# Changing a minibinder against ribosomal protein uL10

The target is bacterial large ribosomal subunit protein uL10.

Target sequence: MSPIGAEAHGRRWRMPTPRKASQIAALADKLGRAKLAIVADYRGLKVKDLSALRRQLGGHHSELEVAKNTLLTKAAADAGVNVGTTLFKGPTAIAFCFDDVVEPAKVIADFARTSRILSVRGGLLDGNLIGADGVASLATLPPVDQLRAQLVGTISGPLSNTVGVLNAVLQTFVATLEARSEQISGHAA

Starting binder sequence: PMPTIIAARLIMMELRERGFSPKDKRRLRRASRRGLRALRKAGDDSPEAKEAISVLEDLLAELNA

Modelled complex:
Amino acid sequence: MSPIGAEAHGRRWRMPTPRKASQIAALADKLGRAKLAIVADYRGLKVKDLSALRRQLGGHHSELEVAKNTLLTKAAADAGVNVGTTLFKGPTAIAFCFDDVVEPAKVIADFARTSRILSVRGGLLDGNLIGADGVASLATLPPVDQLRAQLVGTISGPLSNTVGVLNAVLQTFVATLEARSEQISGHAA
Amino acid sequence: PMPTIIAARLIMMELRERGFSPKDKRRLRRASRRGLRALRKAGDDSPEAKEAISVLEDLLAELNA
């Protein structure tokens, strides 16, 4: 229905149709709920290859969707997510990962490597823009439980560099959480 | 540095899911502010340093909510 009842607009921009507004809302909801969104150029993929990728991602609580960039851009704005200027350019497929993030990233990275057609542009990790190299790095990481143990074991003194400062803060966070768990369970070592 | 920054994001997401007590929030805020002061004082303009600052700013915003 027309928004004209609220205002007289003349030559103003058009409101999205109800169908487009619904699509934007659904995309915004997924962007807000997804722990990871991976954005790729799918141009040149055969339908059977895209279907196979969709099935693989479904096994990791992830959804693969082809969407128009104008709808994705509006959905990202509605979700309060900064997507930069290049993420939604060209034919766009987006994988929304709602549970695990490492395994879906591995699936997509392997698919891109073997097909040589799918090209990862980047993604959104916890609502933060990462590049294609960030997605690749994510695909190489161990499970989060193992990663947490590695960080706890790497406590170093107050050395001043960017990585060292960040690691020290994270180790304080992990130690705080582990101490709470020990207090409750009595099993921490 | 990119794997470390990505790992930091993953750990923050795990901590968010577990929640924080008021005592833990105070401790984490103090550690985060100390880290931010150190990064900002160093004056490192590299993309890695900017991302590390962003990670800690995001955590503080969440702890203050």

All structures and effects on binding described here come from computational prediction, not from experiment.

## Step 1

In the starting binder, our first template, R18 rests against target L177, near the like-charged target R148. Could R18H weaken the interaction?

Unlikely; predicted binding stays similar, so the template stands. Histidine keeps the L177 contact. Binder G19 gains a backbone hydrogen bond to target R180, while binder D44 loses its bond to target T162, perhaps an even trade.

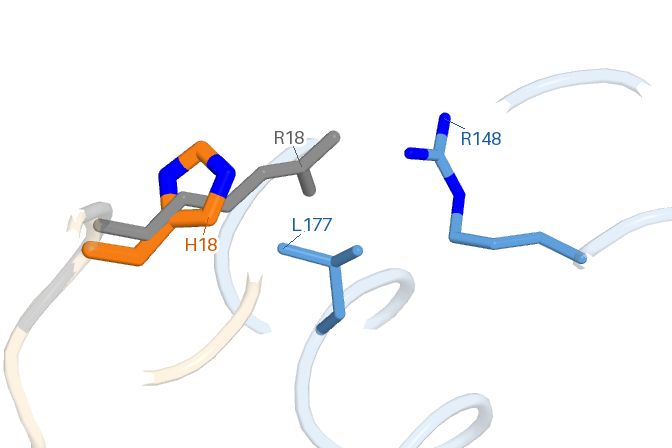
R18H beside target R148 and L177, with the old side chain gray, the new one orange and target residues blue. The close-ups each come from a single predicted structure, whose polar contacts are dashed; the text follows the consensus of the predictions, so the two can differ.

## Step 2

Binder R9 touches target L125 and hydrogen-bonds to N128, while binder R16 forms a salt bridge with target D126. Does binding rise after R9T and R16E?

No, it is predicted to fall, with no reliable placement of the binder. Glutamate may repel D126, and threonine may not reach N128, but either change could be responsible.

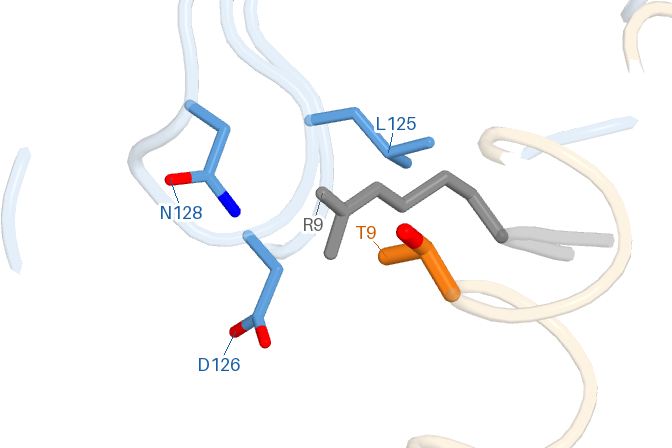
R9T with target L125, D126 and N128.

## Step 3

Binder M13 lies against target K35, L125 and D126, and binder L15 against target F173 and L177. Do M13A and L15M together raise, lower or preserve binding?

They lower predicted binding and leave the pose uncertain. Alanine plausibly gives up useful packing, although the methionine at position 15 may also fit poorly.

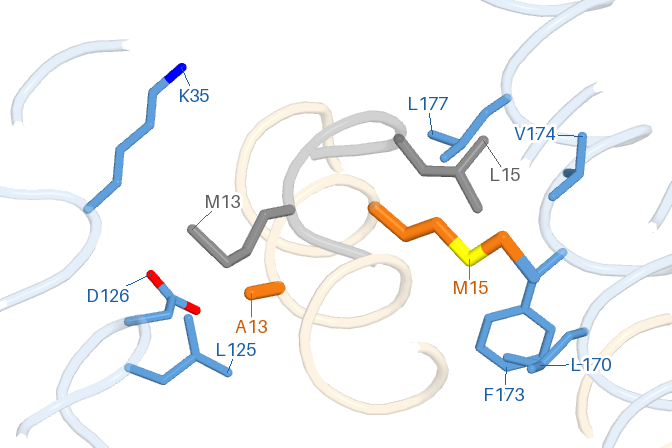
M13A and L15M amid target residues including K35, L125, F173 and L177.

## Step 4

Binder R9 meets target L125 and N128, and binder I11 meets target R148 and L151. Is it true that R9V with I11V would leave binding unaffected?

No, binding is expected to drop, and no dependable structure emerges. Both side chains shorten, so lost reach at either position is a possible cause.

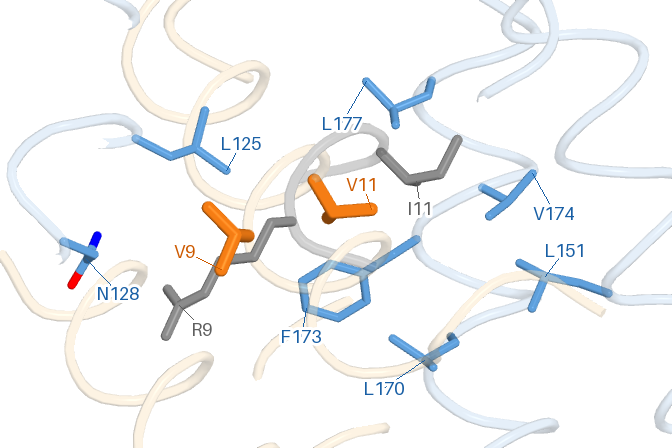
R9V and I11V with target residues including L125, N128 and L151.

## Step 5

Binder R34, on helix 2, makes no stable contact with the target. Would you expect the R34M variant to bind less or more avidly than the template?

About equally, by prediction, so the change is set aside. Methionine finds no lasting partner either, which probably explains why losing the charge matters little.

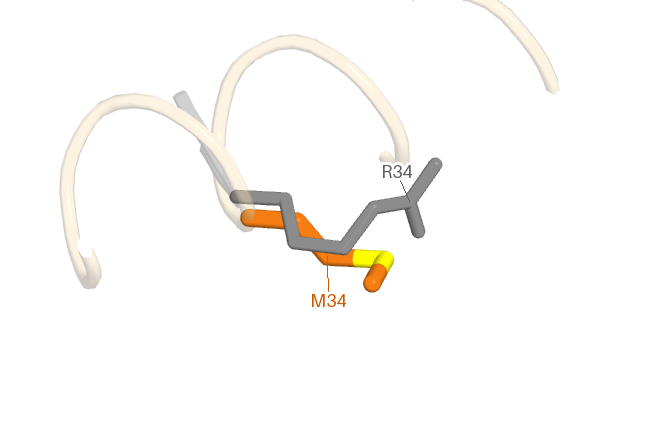
R34M, with no target residue near enough to draw.

## Step 6

Binder L39 sits against target T162 and V165, while binder E48 grazes T162. Could L39Q with E48N weaken the interaction?

Unlikely; modelled binding is similar, and neither change is kept. The binder shifts, leaving Q39 brushing target L177 and N48 without a partner. Binder T4, A7 and A8 each lose a contact, but binder L56 gains L177, which may compensate.

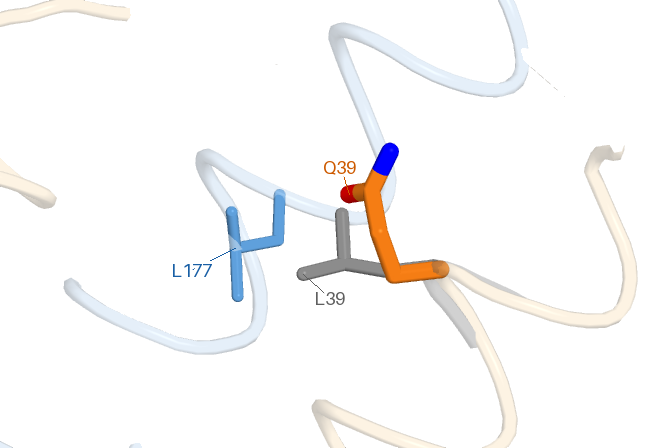
L39Q near target L177, with the old binder overlaid on the new pose.

## Step 7

Binder E17 forms a salt bridge with target K35. Does binding rise after E17W?

No, computed binding falls, and the binder's position becomes doubtful. Tryptophan is bulky and cannot pair with lysine's charge as glutamate does, suggesting that an acid suits this spot.

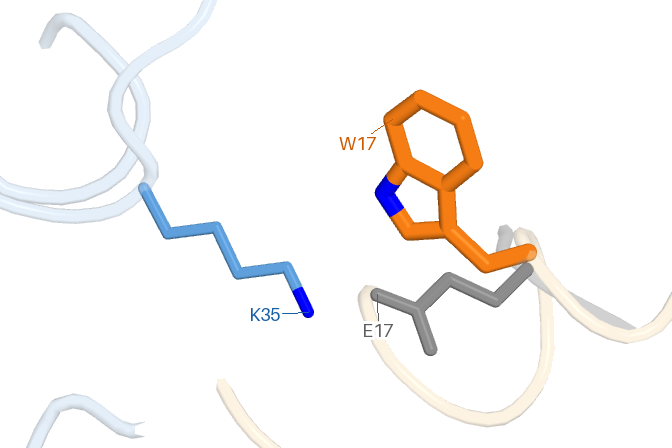
E17W near target K35, with the variant overlaid on the earlier pose.

## Step 8

Binder E14 pairs with target R148 but lies near the like-charged D145. Binder D24 touches target T176 and pairs with R180. Do E14L and D24S raise, lower or preserve binding?

They lower it in the prediction, which offers no trustworthy pose. Removing both salt bridges probably outweighs any relief near D145, though their separate costs are unknown.

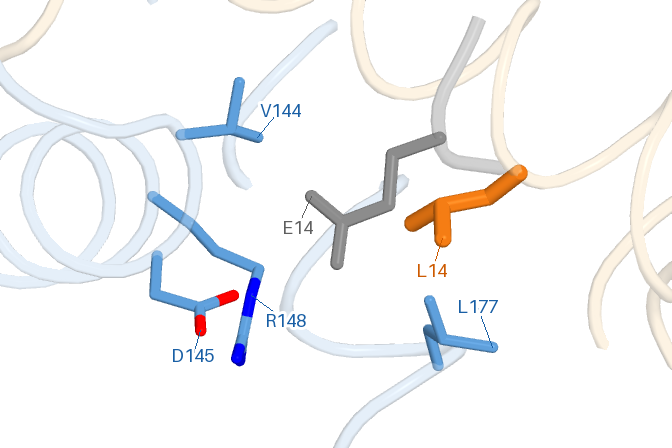
E14L overlaid on the earlier pose, with target V144, D145, R148 and L177.

## Step 9

Binder P3 rests on target S137, and binder L28 on target F173. Would P3A with L28V leave binding unaffected?

Yes, predicted binding is essentially unaffected, and the template stays. A3 only skims target S137 and L141, and V28 loses touch with F173. Binder T4 also leaves target V163, and binder R27 loses its hydrogen bond to target T176. The contacts do not explain why these losses are tolerated.

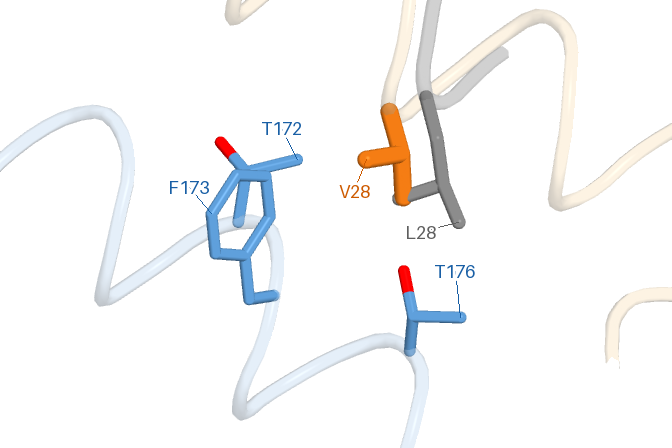
L28V with target T172, F173 and T176.

## Step 10

Binder A8 nestles against target L166 and L170. Does the A8E variant bind less or more avidly than the template?

Far less avidly, according to the prediction, and without a credible pose. The likely problem is a larger, charged side chain forced against leucines, which cannot replace the water it sheds.

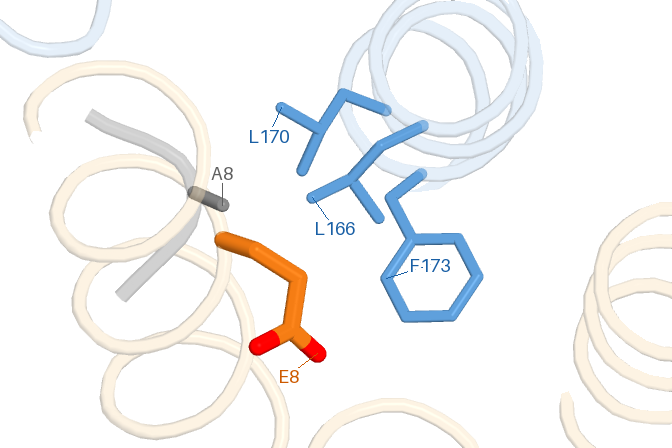
A8E with target L166, L170 and F173.

## Step 11

Binder E17 pairs with target K35, and binder R27 both touches and hydrogen-bonds to target T176. Could E17Y with R27Y weaken the interaction?

Yes, it is predicted to weaken, leaving the arrangement unresolved. As with E17W, an aromatic ring replaces the partner of K35, but R27Y may contribute too.

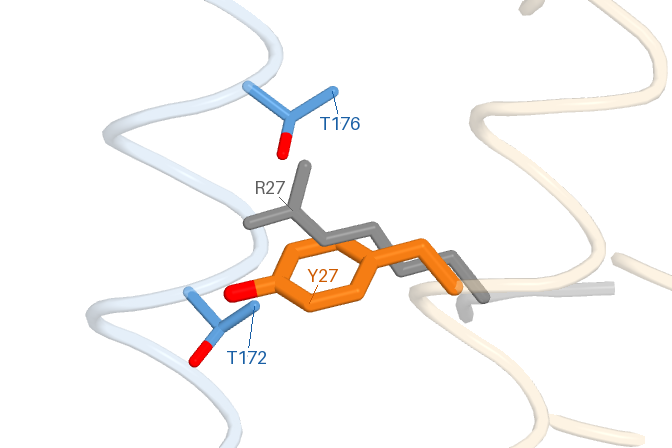
R27Y beside target T172 and T176.

## Step 12

Binder P3, near the start of helix 1, contacts target S137. Does binding rise after P3N?

Yes, predicted binding rises greatly, and this variant becomes the template. N3 hydrogen-bonds to S137 and lies against target L141 and L170. The pose shifts: binder M2 reaches target D133, binder T4 hydrogen-bonds to the backbone of target L166, and binder A7 trades target L147 for F173. T4 leaves target V163, and binder I6 leaves L141.

Alanine here brought no gain alongside L28V, so the polar amide may matter more than simply removing proline.

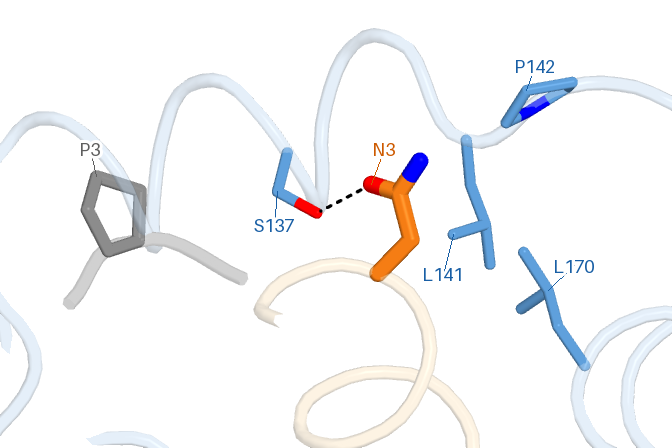
P3N with target S137, L141, P142 and L170, the old binder overlaid on the new pose.

## Step 13

In the new template, binder R18 leans on target I184. Does R18H now raise, lower or preserve binding?

It sharply lowers modelled binding. H18 has no stable contact, and the binder moves. Binder E14 regains its salt bridge with target R148, but binder M2 loses target D133, N3 loses target L170, and T4 loses its bond to target L166. A previously neutral change seems to unsettle the new pose.

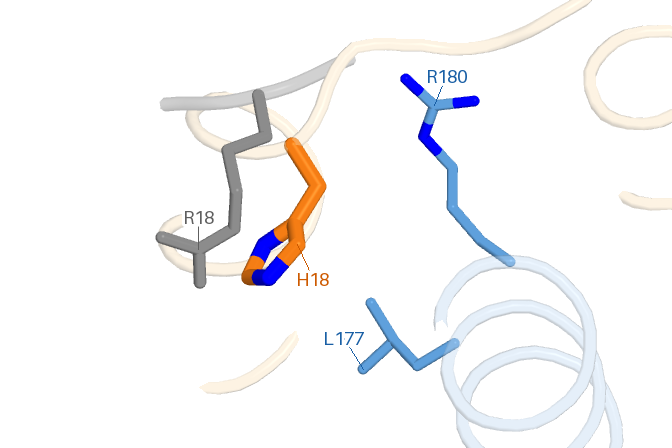
R18H with target L177 and R180, the old binder overlaid on the new pose.

## Step 14

The template's P1 only brushes target L166, while its R18 contacts target I184. Is it true that P1M with R18H would leave binding unaffected?

No, binding is predicted to rise, and both changes join P3N in the template. M1 settles against L166, and H18 makes a backbone hydrogen bond to target R180. Only P1M separates this variant from the previous one, so it accounts for the rescue, perhaps by anchoring the N-terminus on a hydrophobic surface. Whether histidine itself helps is unknown.

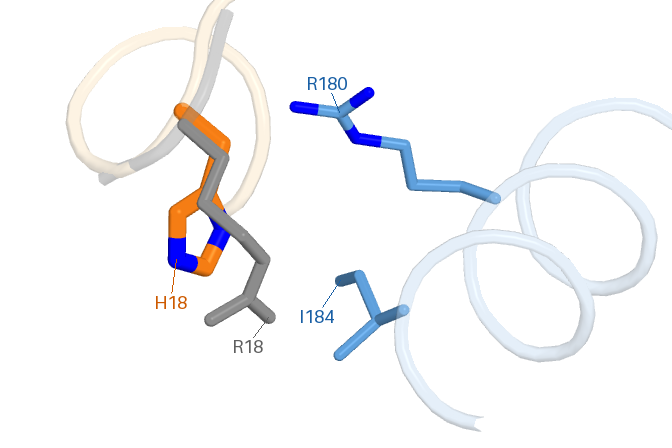
R18H with target R180 and I184.

## Step 15

Binder D58, on helix 3, has no consistent target partner. Would the D58R variant bind less or more avidly than the template?

Its computed binding is about equal, so it is not adopted. R58 just reaches target N128, probably too lightly to help, while binder I6 loses target L125 and I130.

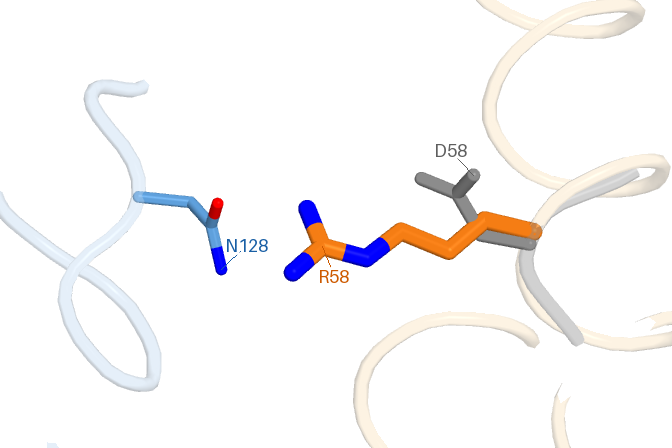
D58R near target N128.

## Step 16

Binder A52 also lacks a lasting target contact. Could A52L weaken the interaction?

Unlikely; predicted binding stays similar, and the template is retained. L52 reaches target L166, but binder T4 loses target V169, possibly cancelling the gain.

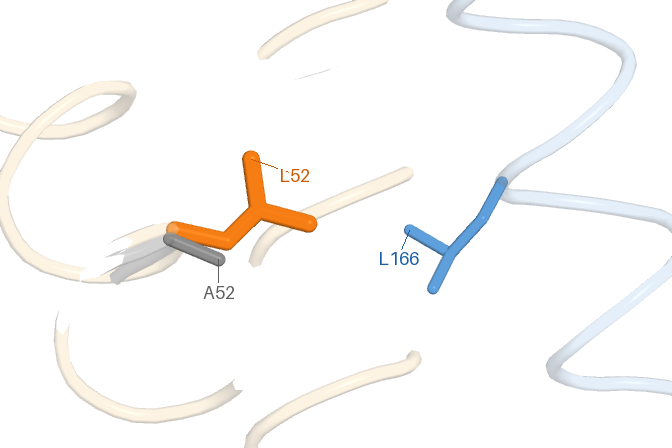
A52L beside target L166.

## What this target wants

The best design carries P1M, P3N and R18H. It has a confidently modelled interface and is predicted to bind far better than the starting binder.

Best sequence: MMNTIIAARLIMMELREHGFSPKDKRRLRRASRRGLRALRKAGDDSPEAKEAISVLEDLLAELNA

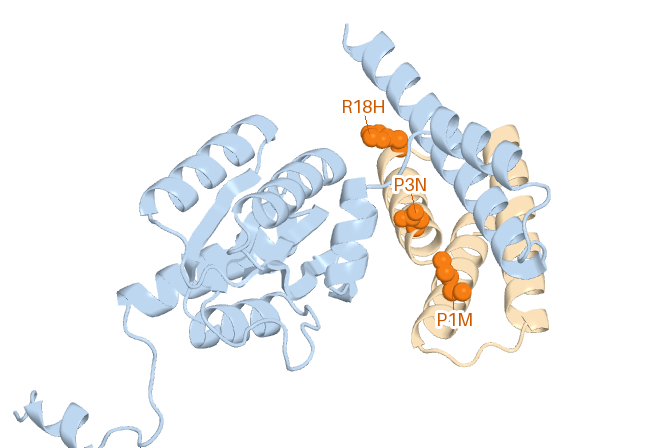
The whole complex, with the target pale blue, the binder pale orange and the side chains from P1M, P3N and R18H as orange spheres.

The predictions favor an anchored N-terminus, with asparagine at binder position 3 bonding to target S137 and, at least alongside H18, methionine at position 1 covering target L166. They also favor a nonpolar middle: binder I6 and L10 meet target L138, while binder A7, A8, I11, L28, L56 and L59 gather around target F173. Complementary charges flank this patch, with binder E14, R16 and E17 pairing with target R180, D126 and K35, respectively.

The predictions disfavor glutamate at position 8 and an aromatic replacement for E17, both tried on the starting binder. Paired changes suggest, less certainly, preserving the long side chains at 9 and 13 and the other salt bridges. The changes tried at 34, 52 and 58 offer little. Once N3 is present, the predictions argue against introducing H18 without M1.